Engineer: The binder covers a mostly helical surface of a bacterial Fido domain-containing protein, where hydrophobic side chains lie among charged ones.

The target is: MNTVSWDNFCPPEQVHRQIKELLREYNGKKQKTLEDIIDFHVRFERIHPFQDGNGRVGRLILFKECLANNEVPFIITDELKMFYYRRLSQWGHINGYLTDTCLTAQDQYKALLDYFRIPY

The starting antibody Fv is: VH: QVQLVQSGAEVKKPGSSVKVSCKASGYTFSRYGISWVRQAPGQGLEYLGIIWLLINEINYNEKFKGRVTITADKSTSTAYMELSSLRSEDTAVYYCARGYRLLARGYKRGSVWGQGTMVTVSS VL: DVVMTQSPLSLPVTLGQPASISCRSSQSLLDDYGGNLLYWFQQRPGQSPRRLIYEASNLDSGVPDRFSGSGSGTDFTLKISRVEAEDVGVYYCMQGLQFPFTFGQGTKLEIK

Backbone model:
Amino acid sequence: MNTVSWDNFCPPEQVHRQIKELLREYNGKKQKTLEDIIDFHVRFERIHPFQDGNGRVGRLILFKECLANNEVPFIITDELKMFYYRRLSQWGHINGYLTDTCLTAQDQYKALLDYFRIPY
Amino acid sequence: QVQLVQSGAEVKKPGSSVKVSCKASGYTFSRYGISWVRQAPGQGLEYLGIIWLLINEINYNEKFKGRVTITADKSTSTAYMELSSLRSEDTAVYYCARGYRLLARGYKRGSVWGQGTMVTVSS
Amino acid sequence: DVVMTQSPLSLPVTLGQPASISCRSSQSLLDDYGGNLLYWFQQRPGQSPRRLIYEASNLDSGVPDRFSGSGSGTDFTLKISRVEAEDVGVYYCMQGLQFPFTFGQGTKLEIK
Repeated sequence: MNTVSWDNFCPPEQVHRQIKELLREYNGKKQKTLEDIIDFHVRFERIHPFQDGNGRVGRLILFKECLANNEVPFIITDELKMFYYRRLSQWGHINGYLTDTCLTAQDQYKALLDYFRIPY
Repeated sequence: QVQLVQSGAEVKKPGSSVKVSCKASGYTFSRYGISWVRQAPGQGLEYLGIIWLLINEINYNEKFKGRVTITADKSTSTAYMELSSLRSEDTAVYYCARGYRLLARGYKRGSVWGQGTMVTVSS
Repeated sequence: DVVMTQSPLSLPVTLGQPASISCRSSQSLLDDYGGNLLYWFQQRPGQSPRRLIYEASNLDSGVPDRFSGSGSGTDFTLKISRVEAEDVGVYYCMQGLQFPFTFGQGTKLEIK
């Protein structure tokens, strides 16, 4: 079981508290569904805890959490980035938009695994 | 291949209810949303609602508030739309459609619609 | 609700000639990231609708490249560079910015 953490950044006190609470909630679940992983990712990106544009660290954590929970991981490619960011703003209103983008990226990764005959 | 197969045509009396089924095959049912859209004779398309199966979320068109119920049974890969208190103006073809997937290279999914279910409301 | 207005409502076209359909929304469909949440559908006679274009200009899988979409904000256009017999049907625009998603009235394309 992998615990999500962030310890290489020094965000404002409000951001730090919000991330700590988010991690407590997320790490309290023994088994995490794909929905749980995506919800965590969105909330992480909305708190905005890193000053490096936030896409890179958050997406790395997303990839890692998929592996830890027996989900096929996915990468938000350059091709998908604009769709991803457009859909992130809809979270809390029409959550399915971002979920659809993430699932599309996961399907792309599955296609690569299939091409290289890597079982999953 | 990917299919959405809907239940057969229905003739209903005003004041009754109809429940249309939409059975999915050829893909992982829980990964996509299912939309419900209707088309009255000689009219355009009208959105009823959508169920997002992965996150178990439903968005309804408020025009149909209290009359439309959208559900799904993941064990049978079947979505349902129930419309109650039927009126003659509810006479329409009702479609289910798989949610609008963002297409990327290497993924062979376009929009997928059921064949439609004619619901006729007459006395 | 967002109102979608199409023109023309009837579009007779000679085979092999271009066709153009206009769609206007009552409010901007531009999201916070510069994307336009506008979709085009085709409904051939006796068939279910089919998505052609998503987010204003992106061609759906299996749609011929003679179809294209353009526009931003409130004004959008669907173009067919060379109309073929199989293109007969009704074309709808739809906005995906605010639920409920709403459609234009439709444009009936016919071969004259």

Analyst: Structures and outcomes alike are computed, with nothing measured experimentally. Numbering is sequential along each chain. HC and LC mark the binder's heavy and light chains, and unmarked residues are the target's. The template is the best design so far.

Engineer: LC glycine 35, in CDR-L1, grazes Arg86. What about changing it to aspartate?

Analyst: It ties with the template in silico and is not kept. The pose shifts, LC Asp35 only brushes Met82 and Arg86, and HC Arg101 loses its salt bridge to Asp107.

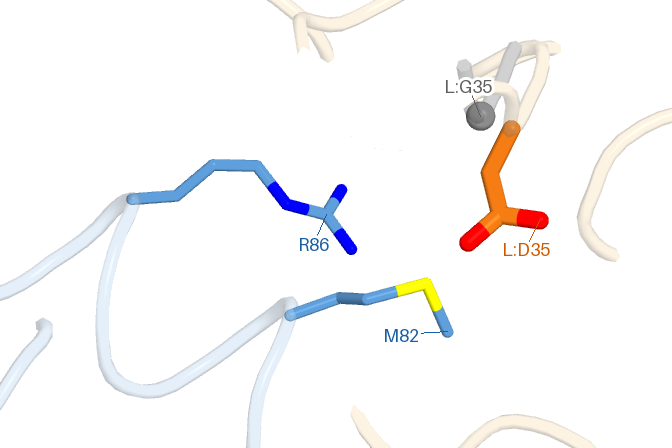
LC glycine 35 to aspartate near Met82 and Arg86, with the old residue gray, the new orange and the target blue. Throughout, dashed lines are the polar contacts of just the one model drawn; the discussion ignores those that don't recur across predictions.

Engineer: HC isoleucine 55 to tyrosine? This CDR-H2 residue rests against Glu35 and Asn95.

Analyst: The design underperforms in silico. No reliable pose emerges, so crowding by the larger ring is only a guess.

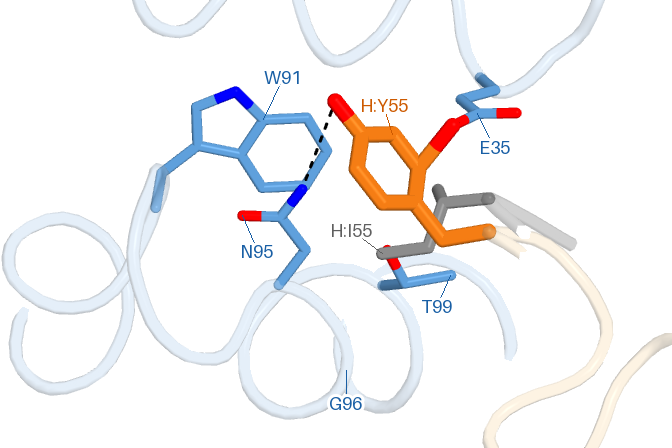
HC isoleucine 55 to tyrosine, with Glu35, Asn95 and Thr99.

Engineer: Take HC glutamate 57 to phenylalanine with HC alanine 104 to threonine. The former, in CDR-H2, contacts Asn95; the latter, in CDR-H3, skims Glu79 and Gln108.

Analyst: The prediction hardly moves, and the template stays. HC Phe57 just reaches His93, while HC Thr104 holds no lasting contact.

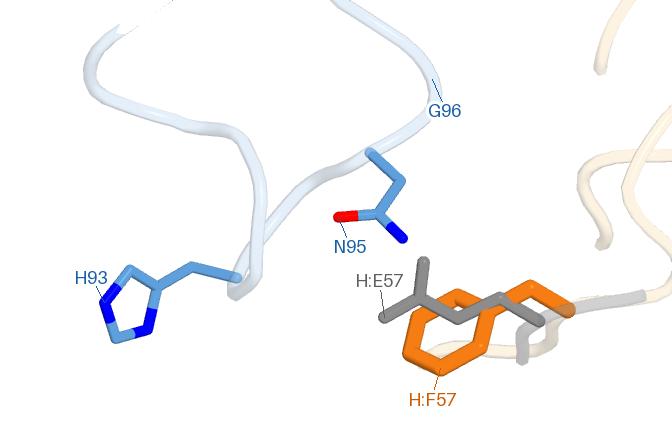
HC glutamate 57 to phenylalanine, with His93, Asn95 and Gly96.

Engineer: HC leucine 54 to asparagine, where CDR-H2 meets Thr99 and Leu103?

Analyst: It comes out level in silico and is set aside. HC Asn54 still touches Leu103 and hydrogen-bonds to Thr99, perhaps offsetting lost hydrophobic packing.

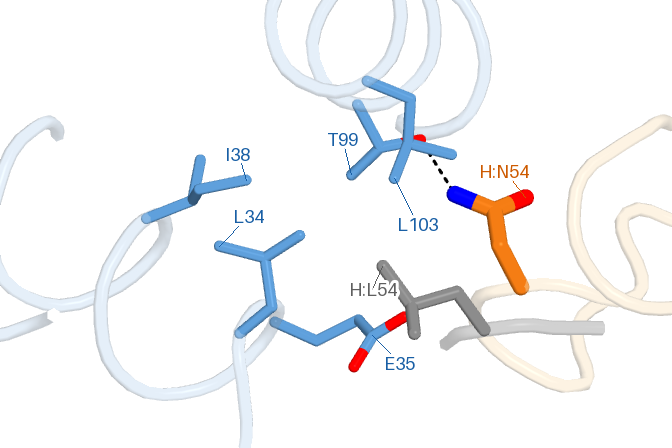
HC leucine 54 to asparagine, with Thr99 and Leu103.

Engineer: And LC tyrosine 33 to isoleucine? That CDR-L1 ring lies against Tyr85, Arg86 and Ser89.

Analyst: Predicted performance is similar, so the template stands. LC Ile33 merely grazes Met82, but LC Phe99 gains contact with Ile94, which may compensate.

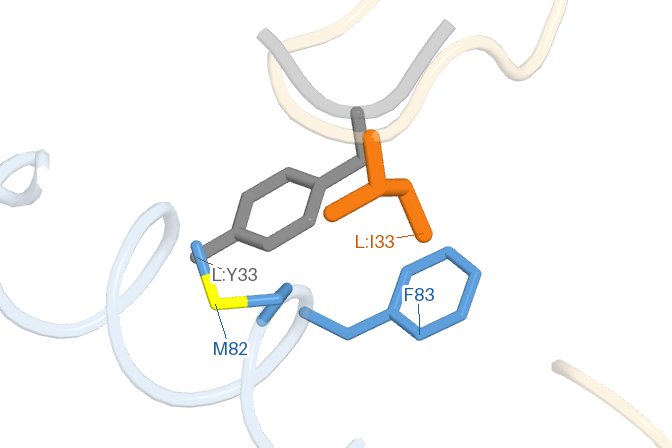
LC tyrosine 33 to isoleucine, with Met82 and Phe83.

Engineer: Suppose HC isoleucine 55 to tyrosine, beside Glu35 and Asn95, accompanies HC arginine 101 to valine. That CDR-H3 arginine contacts Leu103 and Thr104 and forms salt bridges with Asp100 and Asp107.

Analyst: The pair underperforms in silico, without a trustworthy pose. Valine cannot form salt bridges, but the tyrosine already hurts alone, leaving valine's share unknown.

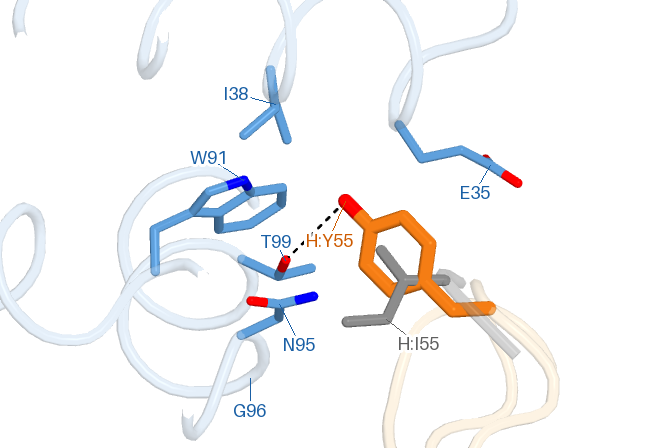
HC isoleucine 55 to tyrosine, with Glu35, Ile38 and Asn95.

Engineer: What about HC tyrosine 107 to tryptophan in CDR-H3? The tyrosine touches and hydrogen-bonds to target Asp107.

Analyst: This design outperforms in silico and becomes the template. HC Trp107 has no stable target contact, and HC Leu102 loses Leu80, so the contacts do not explain the gain.

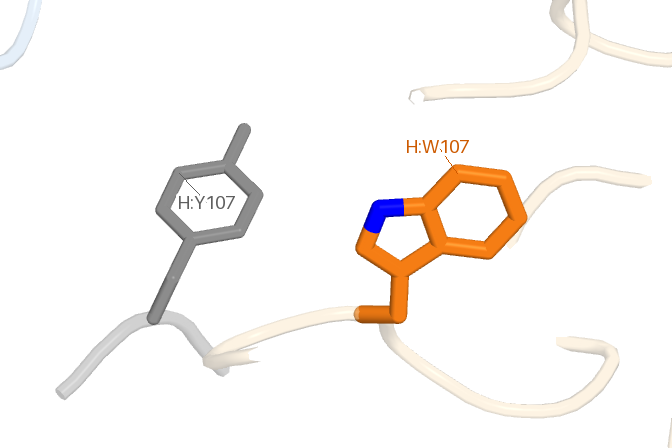
HC tyrosine 107 to tryptophan, with no target residue close enough to draw.

Engineer: HC arginine 101 to histidine? The arginine now hydrogen-bonds to Thr104 and pairs with Asp107.

Analyst: In silico, it underperforms. HC His101 only brushes Asp100 and Thr104, although HC Tyr32 picks up Leu103 and Asp107. Shorter and mostly uncharged, histidine probably cannot replace the salt bridge.

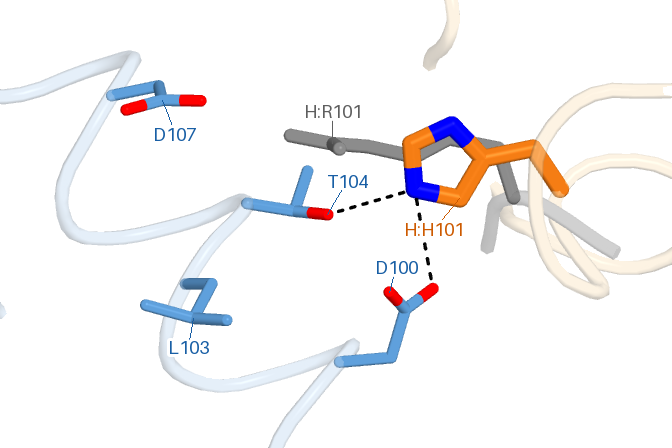
HC arginine 101 to histidine, with Asp100, Thr104 and Asp107.

Engineer: Next door, HC leucine 102 to histidine? The leucine lightly touches Phe83, Arg87 and Asp100.

Analyst: That is a computed draw, and leucine stays. HC His102 settles against Phe83 and Thr104, so closer contact need not bring improvement.

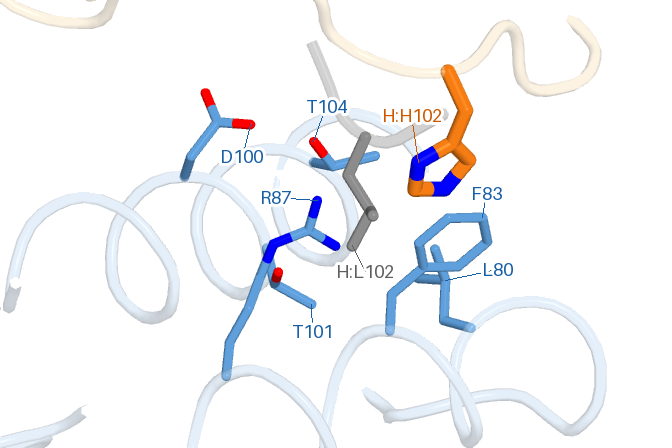
HC leucine 102 to histidine, with Phe83 and Thr104.

Engineer: Consider HC glutamate 57 to glutamine plus HC alanine 104 to valine. The glutamate now contacts Ile94 and Asn95 and hydrogen-bonds to the backbone of Asn95 and Gly96; the alanine has no regular partner.

Analyst: Together they underperform in silico. HC Gln57 keeps Asn95 but loses Ile94 and Gly96, while HC Val104 meets Glu79 and Leu80. This design cannot separate their effects.

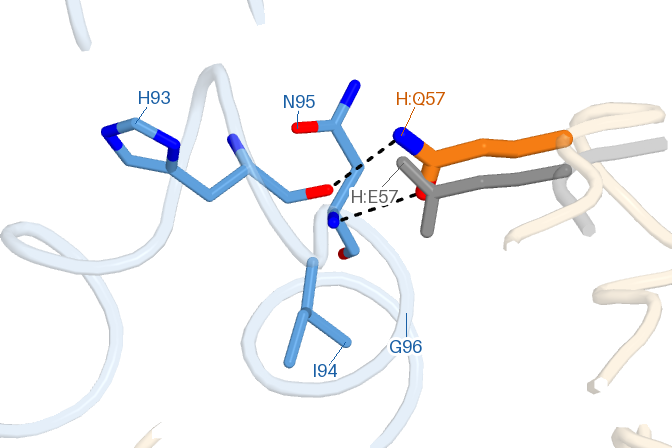
HC glutamate 57 to glutamine, with Ile94, Asn95 and Gly96.

Engineer: HC leucine 102 to proline with LC glycine 35 to isoleucine? The leucine skims Phe83, Arg87 and Asp100, and the glycine skims Arg86.

Analyst: The combination underperforms in silico. HC Pro102 grazes only Arg87, and LC Ile35 leans on Met82 and Phe83. Either substitution could restrict its loop's shape.

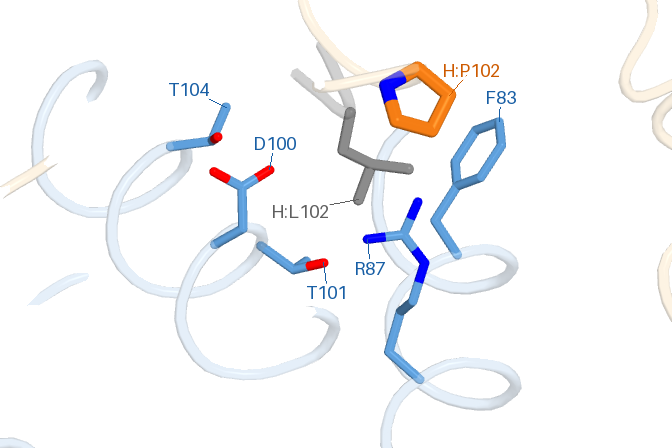
HC leucine 102 to proline, with Phe83, Arg87 and Asp100.

Engineer: In CDR-H3, how about HC arginine 105 to glutamate and HC arginine 109 to tyrosine? The first just reaches Glu79; the second has no persistent target contact.

Analyst: They outperform the template in silico, and both are carried forward. Neither new residue steadily touches the target. Reduced positive charge might favor a useful loop shape, but neither substitution can be credited alone.

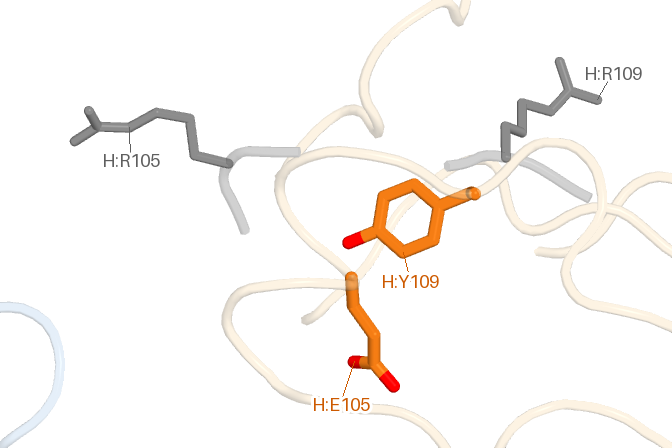
HC arginine 105 to glutamate and HC arginine 109 to tyrosine, with no target residue close enough to draw.

Engineer: HC alanine 104 to valine by itself? The alanine still lacks a steady partner.

Analyst: It underperforms in silico. Valine finds no partner either, and HC Arg101 loses Leu103 and its Asp107 salt bridge, suggesting that the added bulk disturbs CDR-H3 in this template.

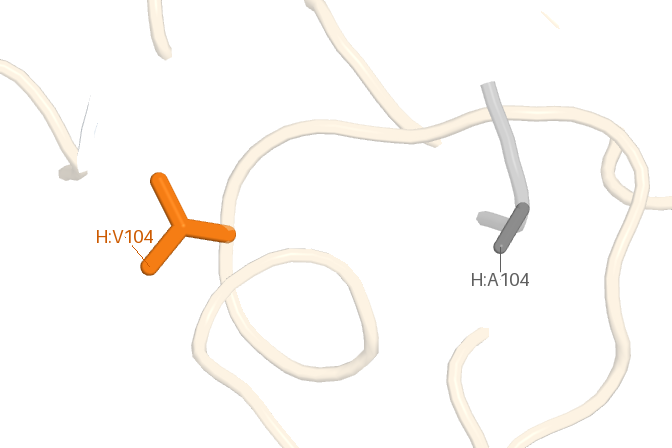
HC alanine 104 to valine, with no target residue close enough to draw.

Engineer: HC glutamate 57 to glutamine with LC glycine 35 to arginine? The glutamate holds Ile94, Asn95 and Gly96, while the glycine now brushes Met82.

Analyst: This underperforms by a wide margin in silico. HC Gln57 bonds to the backbone of His93 and Asn95, LC Arg35 rests on Met82, and HC Trp52 and HC Arg101 lose Asp100 and Thr104, respectively. Either substitution may be responsible.

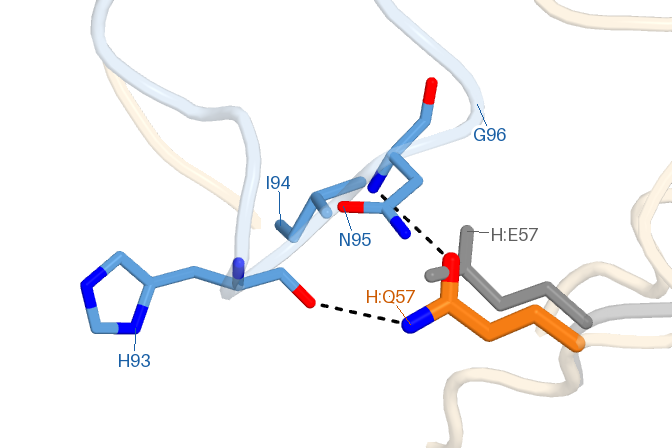
HC glutamate 57 to glutamine, with His93, Asn95 and Gly96.

Engineer: And HC glutamate 57 to glutamine alone, starting from those same contacts?

Analyst: In silico it underperforms heavily. HC Gln57 scarcely reaches Asn95, and HC Ile55 loses Thr99. A carboxylate probably suits the backbone NH groups better than an amide does. The earlier design with phenylalanine may hold level because its template lacks these bonds.

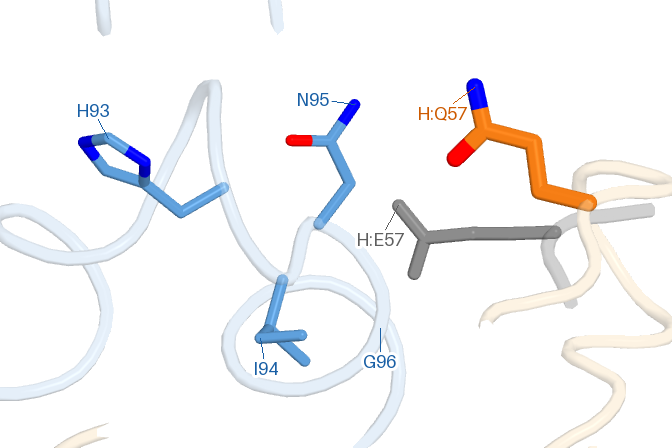
HC glutamate 57 to glutamine, with His93 through Gly96.

Engineer: What does LC glycine 35 to isoleucine do alone, given glycine's faint contact with Met82?

Analyst: The design greatly underperforms in silico. LC Ile35 only grazes Arg86, while HC Arg101 loses Leu103, Thr104 and its Asp107 salt bridge. Branched bulk may shift how the binder sits, though aspartate costs that bridge without penalty in the starting design.

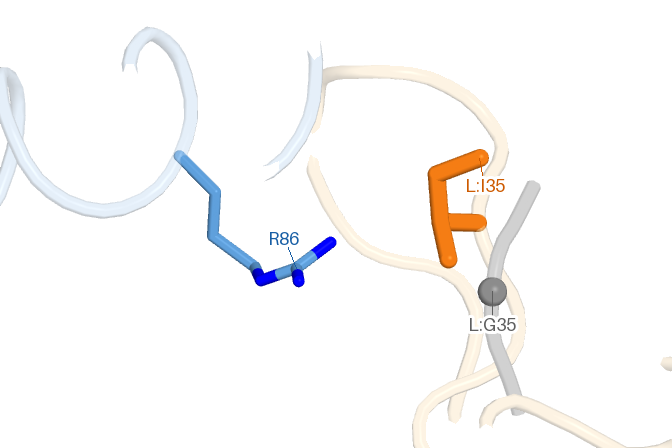
LC glycine 35 to isoleucine, with Arg86.

Engineer: HC glutamate 57 to leucine, where the glutamate touches Ile94 and bonds to Asn95 and Gly96?

Analyst: It underperforms sharply in silico and yields no dependable pose. Leucine's side chain cannot hydrogen-bond, a plausible cause.

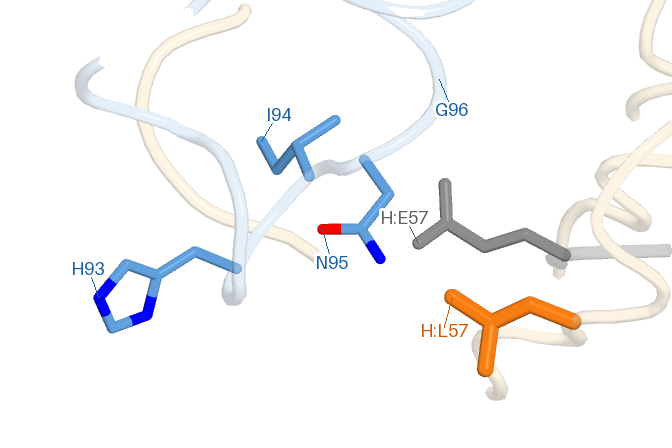
HC glutamate 57 to leucine, with Ile94, Asn95 and Gly96.

Engineer: Which design is best overall?

Analyst: The one combining HC tyrosine 107 to tryptophan, HC arginine 105 to glutamate and HC arginine 109 to tyrosine. It far outperforms the start in silico, with moderate confidence in its predicted interface.

Its sequence is: VH: QVQLVQSGAEVKKPGSSVKVSCKASGYTFSRYGISWVRQAPGQGLEYLGIIWLLINEINYNEKFKGRVTITADKSTSTAYMELSSLRSEDTAVYYCARGYRLLAEGWKYGSVWGQGTMVTVSS VL: DVVMTQSPLSLPVTLGQPASISCRSSQSLLDDYGGNLLYWFQQRPGQSPRRLIYEASNLDSGVPDRFSGSGSGTDFTLKISRVEAEDVGVYYCMQGLQFPFTFGQGTKLEIK

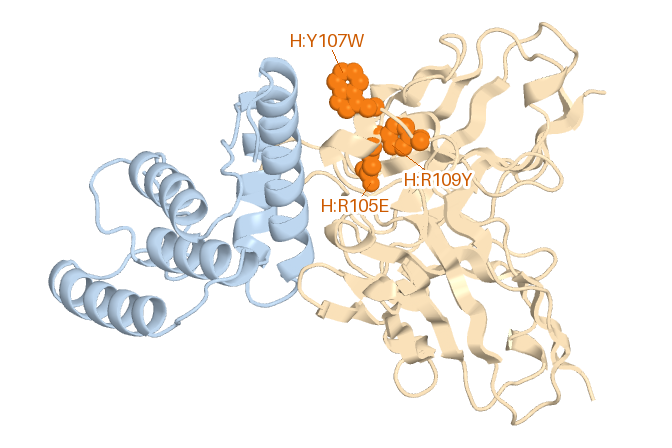
The final complex, with the target pale blue, the binder pale orange and substituted side chains as orange spheres.

Engineer: So what does this target want from a binder?

Analyst: The predictions favor complementary charges: HC Arg101 against Asp100 and Asp107, HC Arg31 against Asp107, and LC Asp31 against Arg86. They also favor the carboxylate of HC Glu57 at the backbone of Asn95 and Gly96. Hydrophobic packing comes from HC Trp52 and LC Phe101 on Tyr97, LC Phe99 on Ile94, and HC Ile55 by Asn95 and Thr99. HC positions 54 and 102 and LC position 33 show some tolerance.

They argue against tyrosine at HC 55, histidine at HC 101, glutamine or leucine at HC 57, and branched hydrophobic bulk replacing HC Ala104 or LC Gly35. The predicted gains come from CDR-H3 residues that end up without steady target contact, so the favored approach is to keep the anchors and vary the loop beside them.